# Editing a nanobody against an Actinokineospora carrier domain-containing protein

The target is a carrier domain-containing protein from Actinokineospora, possibly just one domain of it.

Target sequence: MSGVPGGARTIEAVTRFVLERFLPDVPADELDPDLDLVAAGVLDSLGVLRLLTWLQDTYDVPAHEVDLVELRSVRAVARLAETPVRAG

Starting nanobody, numbered sequentially rather than by an antibody scheme: QVQLVESGGGLVQAEGSLRLSCLVSGDTIDNKVMGWYRQAPGKQREFVARIIGENSISYADSVRGRFTISKDNSKKTLYLQMGSLQPEDTAVYYCRLYRGSPYWGQGTQVTVSS

Structure prediction before any mutation:
């Protein structure tokens, strides 16, 4: 069964992670889910790795299925987080 | 190395105007998250204005309608146009760039006399 891509609760969780670690005094309603966080300089290479680690730990996202180019916005990350884990 | 340098502060009479500048070296400011903060003596540093990307702008309630944040990407400069200044606006004003690590300028003093 496939989940709904980029659902509101997942976007909220990713937004919270990004704000708490990289934009600590920015309210959630000011962060456009489509802002390119890498181009904006919010995520540097270490930041992208921390985000990937959090995704793997929190949503069981398989490392081999993540294209790091896709880790650029809250919405894109939320879509990855909602990708079903393949049966092993 | 990214550096932020504020300028344009000074002494001004109440109801006057000032324009602050923040020159960024070592990076572009296109699409960035940047803001202005201020700290009055004995108080905590407080948010004044923020720009996210090119067109998402927010203000603290205390300055809305009197202050305008803007930027010039080609000059790598963030601005704060301050109008209708009051003694309560007296503070050191700081520019902030949001990226991986937080970056702050050294600040510029604004003093508003009655």
């Amino acid at each position: 069964m496939s989940g709904v891509p980029g659902g509101a609760r997942t976007i909220e969780a990713v937004t919270r992670f990004v704000l708490e670690r990289f934009l600590p005094d920015v309210p959630a309603d000011e962060l456009d889910p489509d802002l390119d966080l890498v181009a904006a300089g919010v995520l540097d290479s270490l930041g992208v790795l921390r985000l990937l680690t959090w995704l793997q730990d929190t949503y069981d996202v398989p490392a081999h299925e993540v294209d790091l180019v896709e880790l650029r916005s809250v919405r894109a990350v939320a879509r990855l987080a909602e990708t079903p884990v393949r049966a092993g | 190395q990214v550096q932020l340098v504020e300028s344009g502060g000074g002494l001004v009479q109440a109801e006057g105007s000032l324009r602050l500048s923040c020159l960024v070296s070592g990076d572009t400011i296109d699409n960035k998250v940047m803001g202005w903060y201020r700290q009055a003596p004995g108080k905590q540093r407080e948010f004044v204005a923020r720009i996210i990307g090119e067109n998402s702008i927010s203000y603290a309630d205390s300055v809305r309608g009197r202050f305008t944040i803007s930027k010039d990407n080609s000059k790598k400069t963030l601005y704060l146009q301050m109008g209708s200044l009051q003694p309560e606006d007296t503070a050191v004003y700081y520019c902030r760039l949001y990226r991986g690590s937080p970056y702050w300028g050294q600040g510029t003093q604004v003093t508003v006399s009655s």

Every structure and outcome here is a computed prediction, not a measurement.

## Round 1: S58E and G100S

Do S58E and G100S together damage the interface? Yes, binding is predicted to suffer badly.

In the starting binder, S58 in CDR2 hydrogen-bonds to and rests against target E30, while G100 in CDR3 makes a backbone-to-backbone hydrogen bond with target G41. The edited binder cannot be placed on the target with confidence. Glutamate may repel target E30, and serine may disturb a backbone shape that glycine allows, but the two effects cannot be separated. The starting design remains the best design so far.

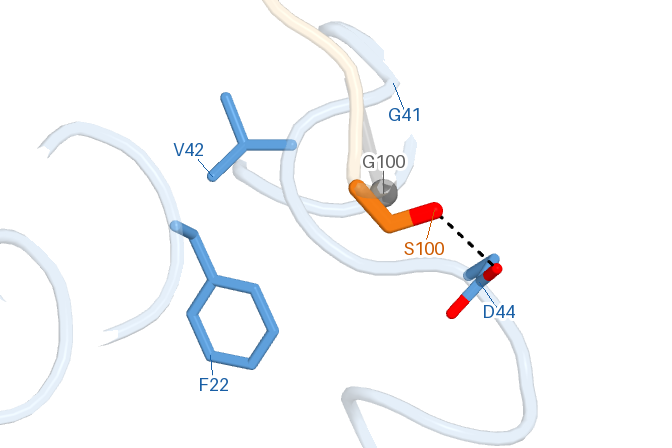
G100S near target F22, G41, V42 and D44, with the old side chain in gray, the new one in orange and target residues in blue. These views use one predicted model apiece and draw its polar contacts as dashes; the text goes by what most predictions agree on, which may be fewer bonds.

## Round 2: Y98R and R99L

What do Y98R and R99L do to affinity for the target? They lower predicted affinity sharply.

Both edits lie in CDR3. Binder Y98 lies against target L23 and V26 and hydrogen-bonds to target D25, whereas binder R99 only grazes target G41. No reliable arrangement of the complex emerges after the edits. Putting a charge where an aromatic ring meets nonpolar side chains is a plausible cause, though R99L may contribute. Neither edit is kept.

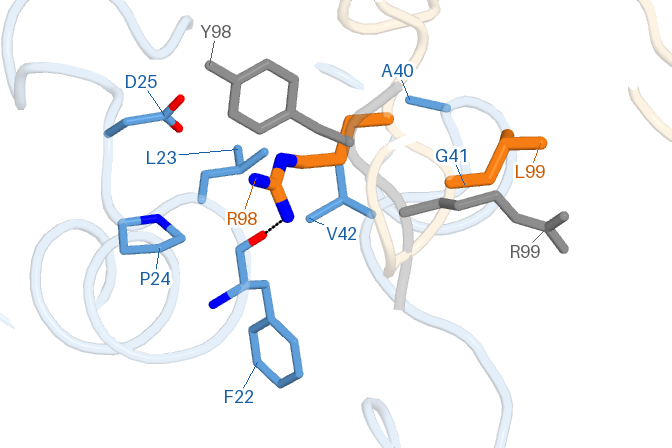
Y98R and R99L, with target residues including L23, D25 and G41.

## Round 3: R50A

Is R50A worth making? Probably, yes: a gain in binding is predicted.

Binder R50 in CDR2 forms a salt bridge with target E30, hydrogen-bonds to the backbone of target D25 and leans on target V26. Alanine keeps only a faint touch with V26, and the binder shifts. Its framework residue F47 now meets target V26 and P27, and its I52 moves from target E30 to L31. Binder V33 loses its contact with target L23, and binder S58 its hydrogen bond to target E30.

Removing the long arginine seems to allow a better nonpolar fit, so even a well-connected residue can be worth replacing. R50A is carried forward.

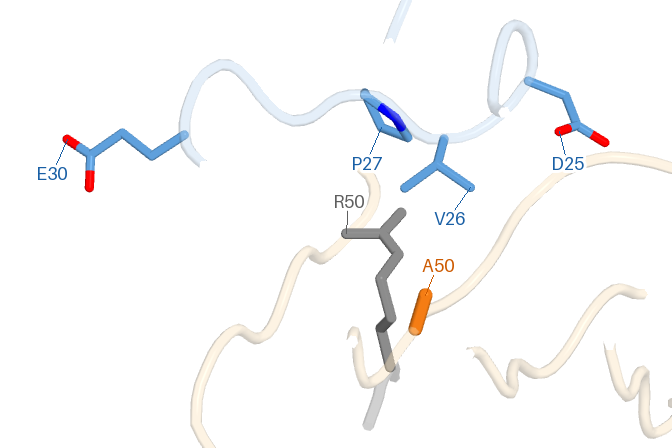
R50A, with target D25, V26, P27 and E30.

## Round 4: S56I

If we introduce S56I, should we expect the binder to improve? Yes, an improvement is expected.

Binder S56 in CDR2 only brushes target L31 and D32. Isoleucine settles against target E30 and L31. Its branched hydrocarbon side chain probably extends the nonpolar contact that binder I52 already makes with that leucine. S56I joins R50A in the best design so far.

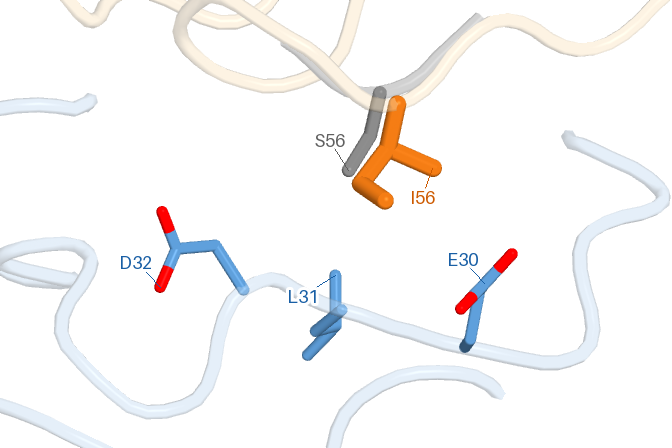
S56I, with target E30, L31 and D32.

## Round 5: N55W and Y98R

Do N55W and Y98R harm the interface? Yes, a large loss of binding is predicted.

Binder N55 in CDR2 is just within reach of target D32. Binder Y98 at this stage sits against target L23 and G41 and hydrogen-bonds to target D25. With both edits, the binder's placement becomes uncertain. Y98R also features in the decline of round 2, which casts suspicion on it, but it is not tested alone in either round. Both edits are dropped.

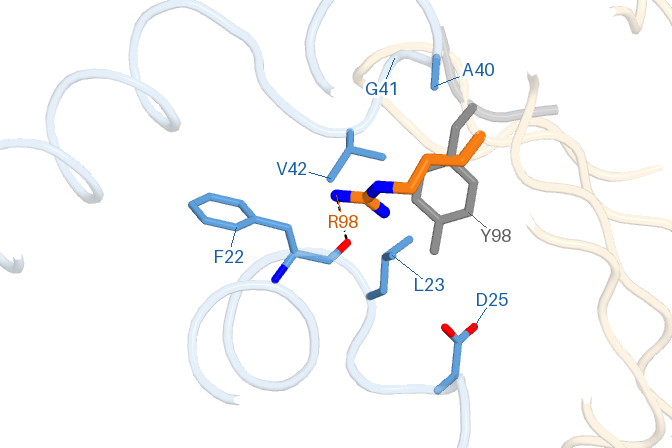
Y98R, with target F22, L23, D25, A40, G41 and V42.

## Round 6: S101G

What does S101G do to affinity? It leaves predicted affinity about the same.

Neither serine nor glycine at this CDR3 position keeps a consistent contact with the target. Glycine generally makes a loop more flexible, but no benefit or cost shows here. The best design so far keeps S101.

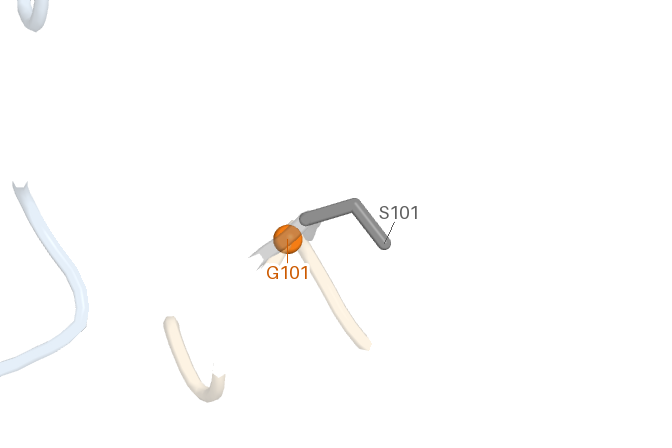
S101G, with no target residue close enough to be drawn.

## Round 7: I56V

Is I56V worth it? Not for binding, as no real change is expected.

Valine at binder position 56 rests on target E30 and L31 just as isoleucine does. Both side chains are nonpolar and branch close to the backbone, and isoleucine's extra carbon appears to add little. The binder keeps I56.

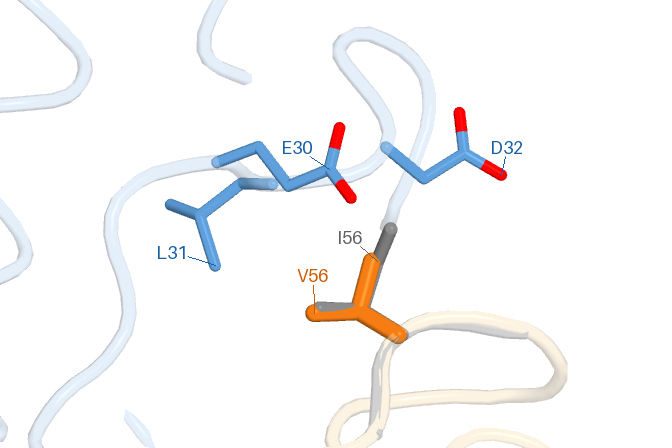
I56V, with target E30, L31 and D32.

## Round 8: K32Y

Should we expect K32Y to improve the binder? No, expect a steep decline.

Binder K32 in CDR1 lies against target A40. Tyrosine keeps that contact and adds target G41, so the contacts do not explain the loss. Lysine's positive charge or flexibility may suit this acidic target better than a rigid ring does. The edit is discarded.

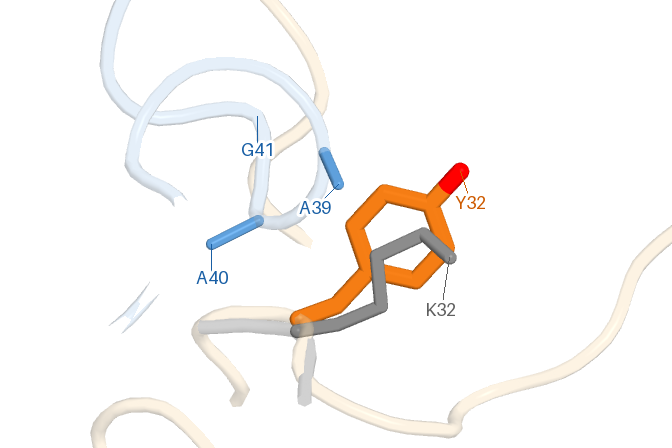
K32Y, with target A39, A40 and G41.

## Round 9: I56R

Does I56R damage the interface? Yes, predicted binding suffers heavily.

Binder I56 sits against target E30 and L31, and with arginine there the complex has no dependable predicted arrangement. A positive charge might look attractive near target E30 and D32, but the result suggests that compact nonpolar contact matters more at this spot. Isoleucine stays.

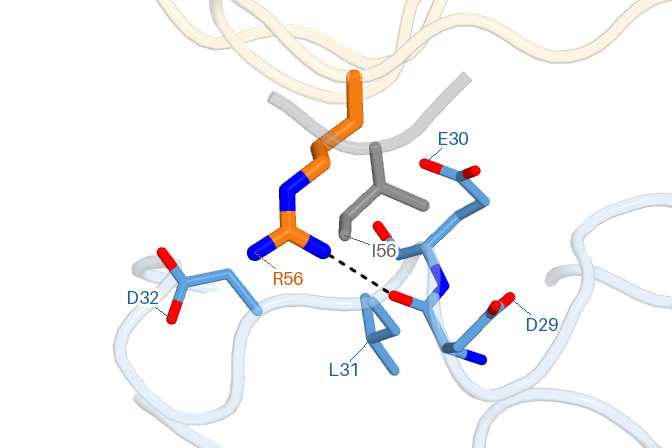
I56R, with target D29, E30, L31 and D32.

## Round 10: I56A

How does I56A affect affinity? It lowers predicted affinity.

Where binder I56 covers target E30 and L31, alanine hardly reaches E30 and loses L31. Taken with serine, valine and arginine, this suggests that the position needs a nonpolar side chain large enough to meet the leucine. The best design so far is unchanged.

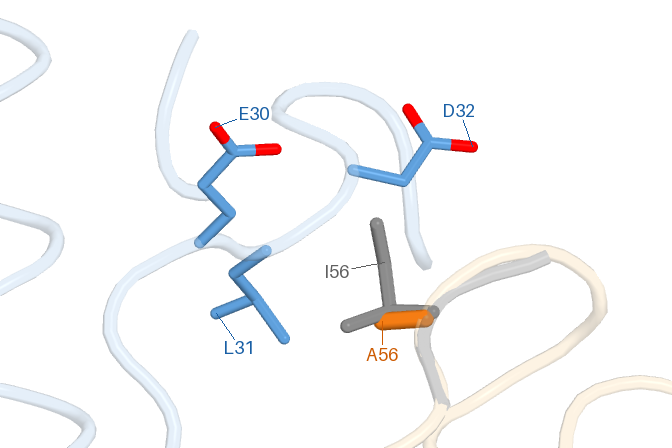
I56A, with target E30, L31 and D32.

## Round 11: Y59F and Y98W

Are Y59F and Y98W worth making together? Probably, yes: binding is predicted to strengthen.

Binder position 59 in CDR2 only skims target P27, whether it holds tyrosine or phenylalanine. In CDR3, binder Y98 contacts target L23 and G41 and hydrogen-bonds to target D25. Tryptophan instead lies against target L23 and V26, without that hydrogen bond.

A broader ring over two nonpolar side chains may more than repay the lost bond. The contacts point toward Y98W, but the pairing prevents giving it the credit. Both edits join R50A and S56I in the best design so far.

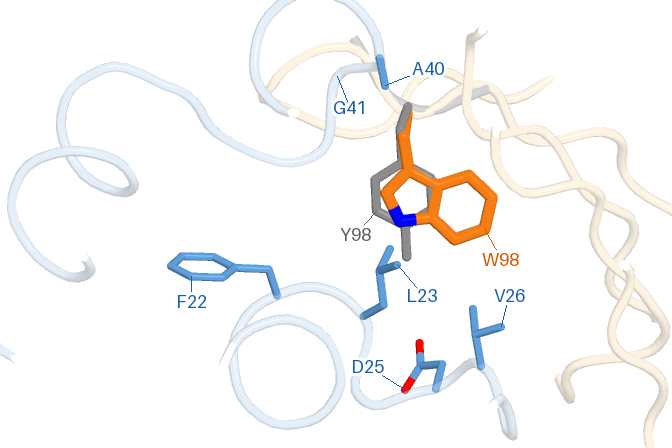
Y98W, with target F22, L23, D25, V26, A40 and G41.

## Round 12: S58Y and G100N

If we introduce S58Y and G100N, should the binder improve? No, a large decline is expected.

Binder S58 now hydrogen-bonds to the backbone of target P27. Tyrosine instead presses on target P27 and A28 and hydrogen-bonds to the target's D29 side chain and the backbone of D29 and E30. Binder A50 also gains contact with target V26. Meanwhile, G100N loses the backbone bond to target G41, leaving only a light touch on target D44.

The lost bond may outweigh the new contacts, or the bulky tyrosine may itself fit poorly. Neither edit is carried forward.

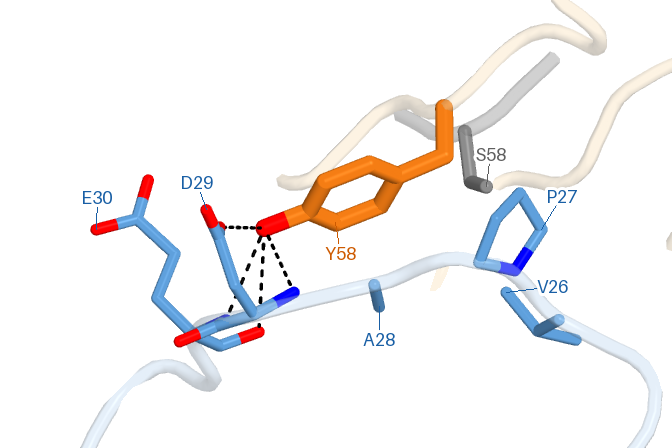
S58Y, with target V26, P27, A28, D29 and E30.

## Round 13: R99K

Does R99K weaken the interface? No, binding is predicted to hold.

Arginine and lysine at this CDR3 position both make only glancing contact with target G41. The swap keeps the positive charge and alters little at the interface, which probably explains the even result. The binder retains R99.

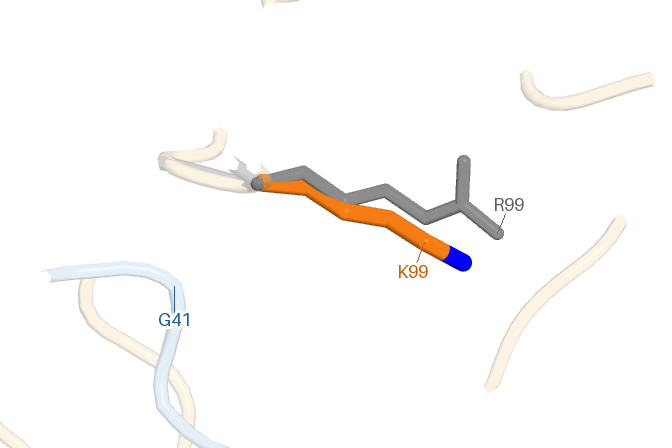
R99K, with target G41.

## Round 14: N55Y

What does N55Y do to affinity? Predicted affinity stays essentially where it is.

Binder N55 scarcely meets target D32, and the same is true of tyrosine. The larger ring apparently finds no useful surface at this edge of the site. The edit is not adopted.

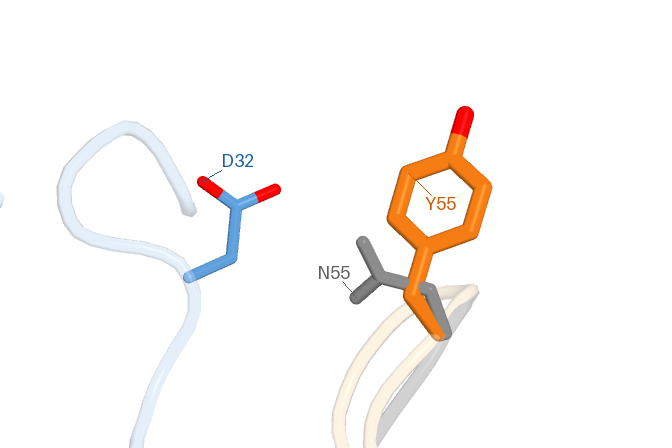
N55Y, with target D32.

## Round 15: F59L

Is F59L worth making? Not for binding, which is expected to stay about level.

Phenylalanine and leucine at binder position 59 each just brush target P27. An aromatic ring therefore seems unnecessary here. The best design so far keeps F59.

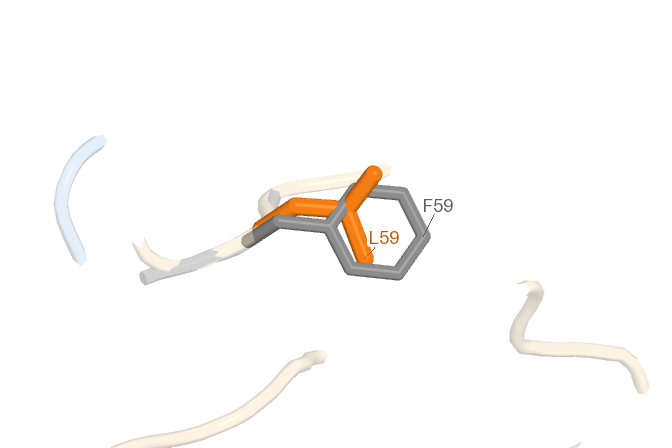
F59L, with no target residue close enough to be drawn.

## Round 16: N55S

Should we expect a better binder from N55S? No, expect no meaningful change.

Shortening binder N55 to serine removes its faint contact with target D32 and puts nothing steady in its place. With both tyrosine and serine tolerated, this position appears to contribute little. N55 stays.

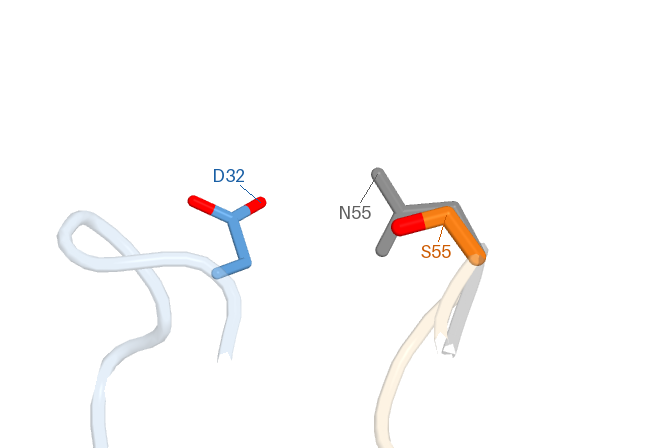
N55S, with target D32.

## Round 17: K32Q

Does K32Q hurt the interface? Yes, binding is predicted to suffer.

Binder K32 rests on target A40, whereas glutamine hydrogen-bonds to the backbone of target A39. Backbone-to-backbone bonds disappear elsewhere, between binder V33 and target A40 and between binder G100 and target G41. The new bond seems a poor trade for these. Like tyrosine, glutamine also removes a positive charge, which may be a shared cost. The binder keeps K32.

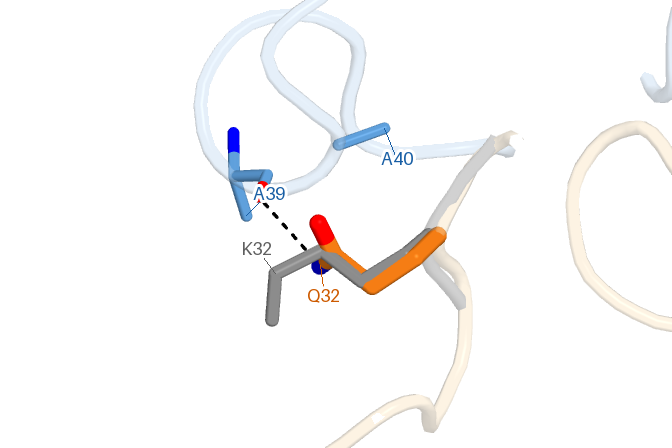
K32Q, with target A39 and A40.

## Round 18: S58L

What does S58L do to affinity? It lowers predicted affinity greatly.

Binder S58 hydrogen-bonds to the backbone of target P27. Leucine's side chain cannot do so and lies against target A28 instead. In the binder's framework, Y37 also switches its hydrogen bond from the side chain of target D25 to its backbone.

This single edit suggests that position 58 favors a small polar residue, which also fits the paired edits that put glutamate or tyrosine there. S58L is not kept.

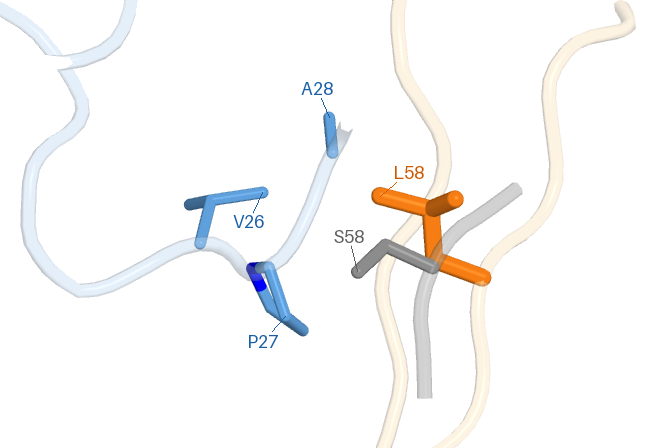
S58L, with target V26, P27 and A28.

## The best design overall

The best design is the one from round 11, carrying R50A, S56I, Y59F and Y98W. It is predicted to bind far better than the start, and its interface is modelled with confidence.

Final sequence: QVQLVESGGGLVQAEGSLRLSCLVSGDTIDNKVMGWYRQAPGKQREFVAAIIGENIISFADSVRGRFTISKDNSKKTLYLQMGSLQPEDTAVYYCRLWRGSPYWGQGTQVTVSS

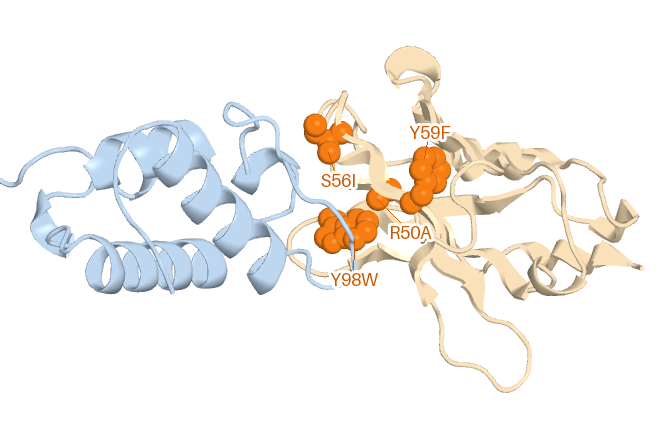
The whole final complex, with the target in pale blue, the binder in pale orange and the side chains that differ from the start as orange spheres.

## What this target wants from a binder

The predictions favor nonpolar cover for the target loop running from L23 to L31. Binder W98 lies on target L23 and V26, binder F47 on target V26 and P27, and binder I52 and I56 on target L31. Position 98 does well with a large aromatic ring, and position 56 with isoleucine or valine. At position 50, alanine is favored over arginine, apparently because it lets the binder settle into this arrangement.

Specific polar contacts accompany that cover. Target D25 takes a hydrogen bond from binder Y37 and a salt bridge from binder R96, and the small hydroxyl side chain of binder S58 bonds to the backbone of target P27. Binder V33 and G100 pair backbone to backbone with target A40 and G41, respectively. The predictions favor keeping lysine at binder position 32 and, less certainly, glycine at 100, which is only changed in paired edits. Binder positions 55, 59, 99 and 101 tolerate the single edits tried but gain nothing from them.

The predictions argue against tyrosine or glutamine at binder position 32, against arginine, alanine or serine at 56, and against larger side chains at 58. Arginine at 98 also looks risky, though that evidence comes from paired edits. Extra contacts alone are a poor guide here: the favored design fits the target's nonpolar side chains while keeping the hydrogen bonds to its backbone.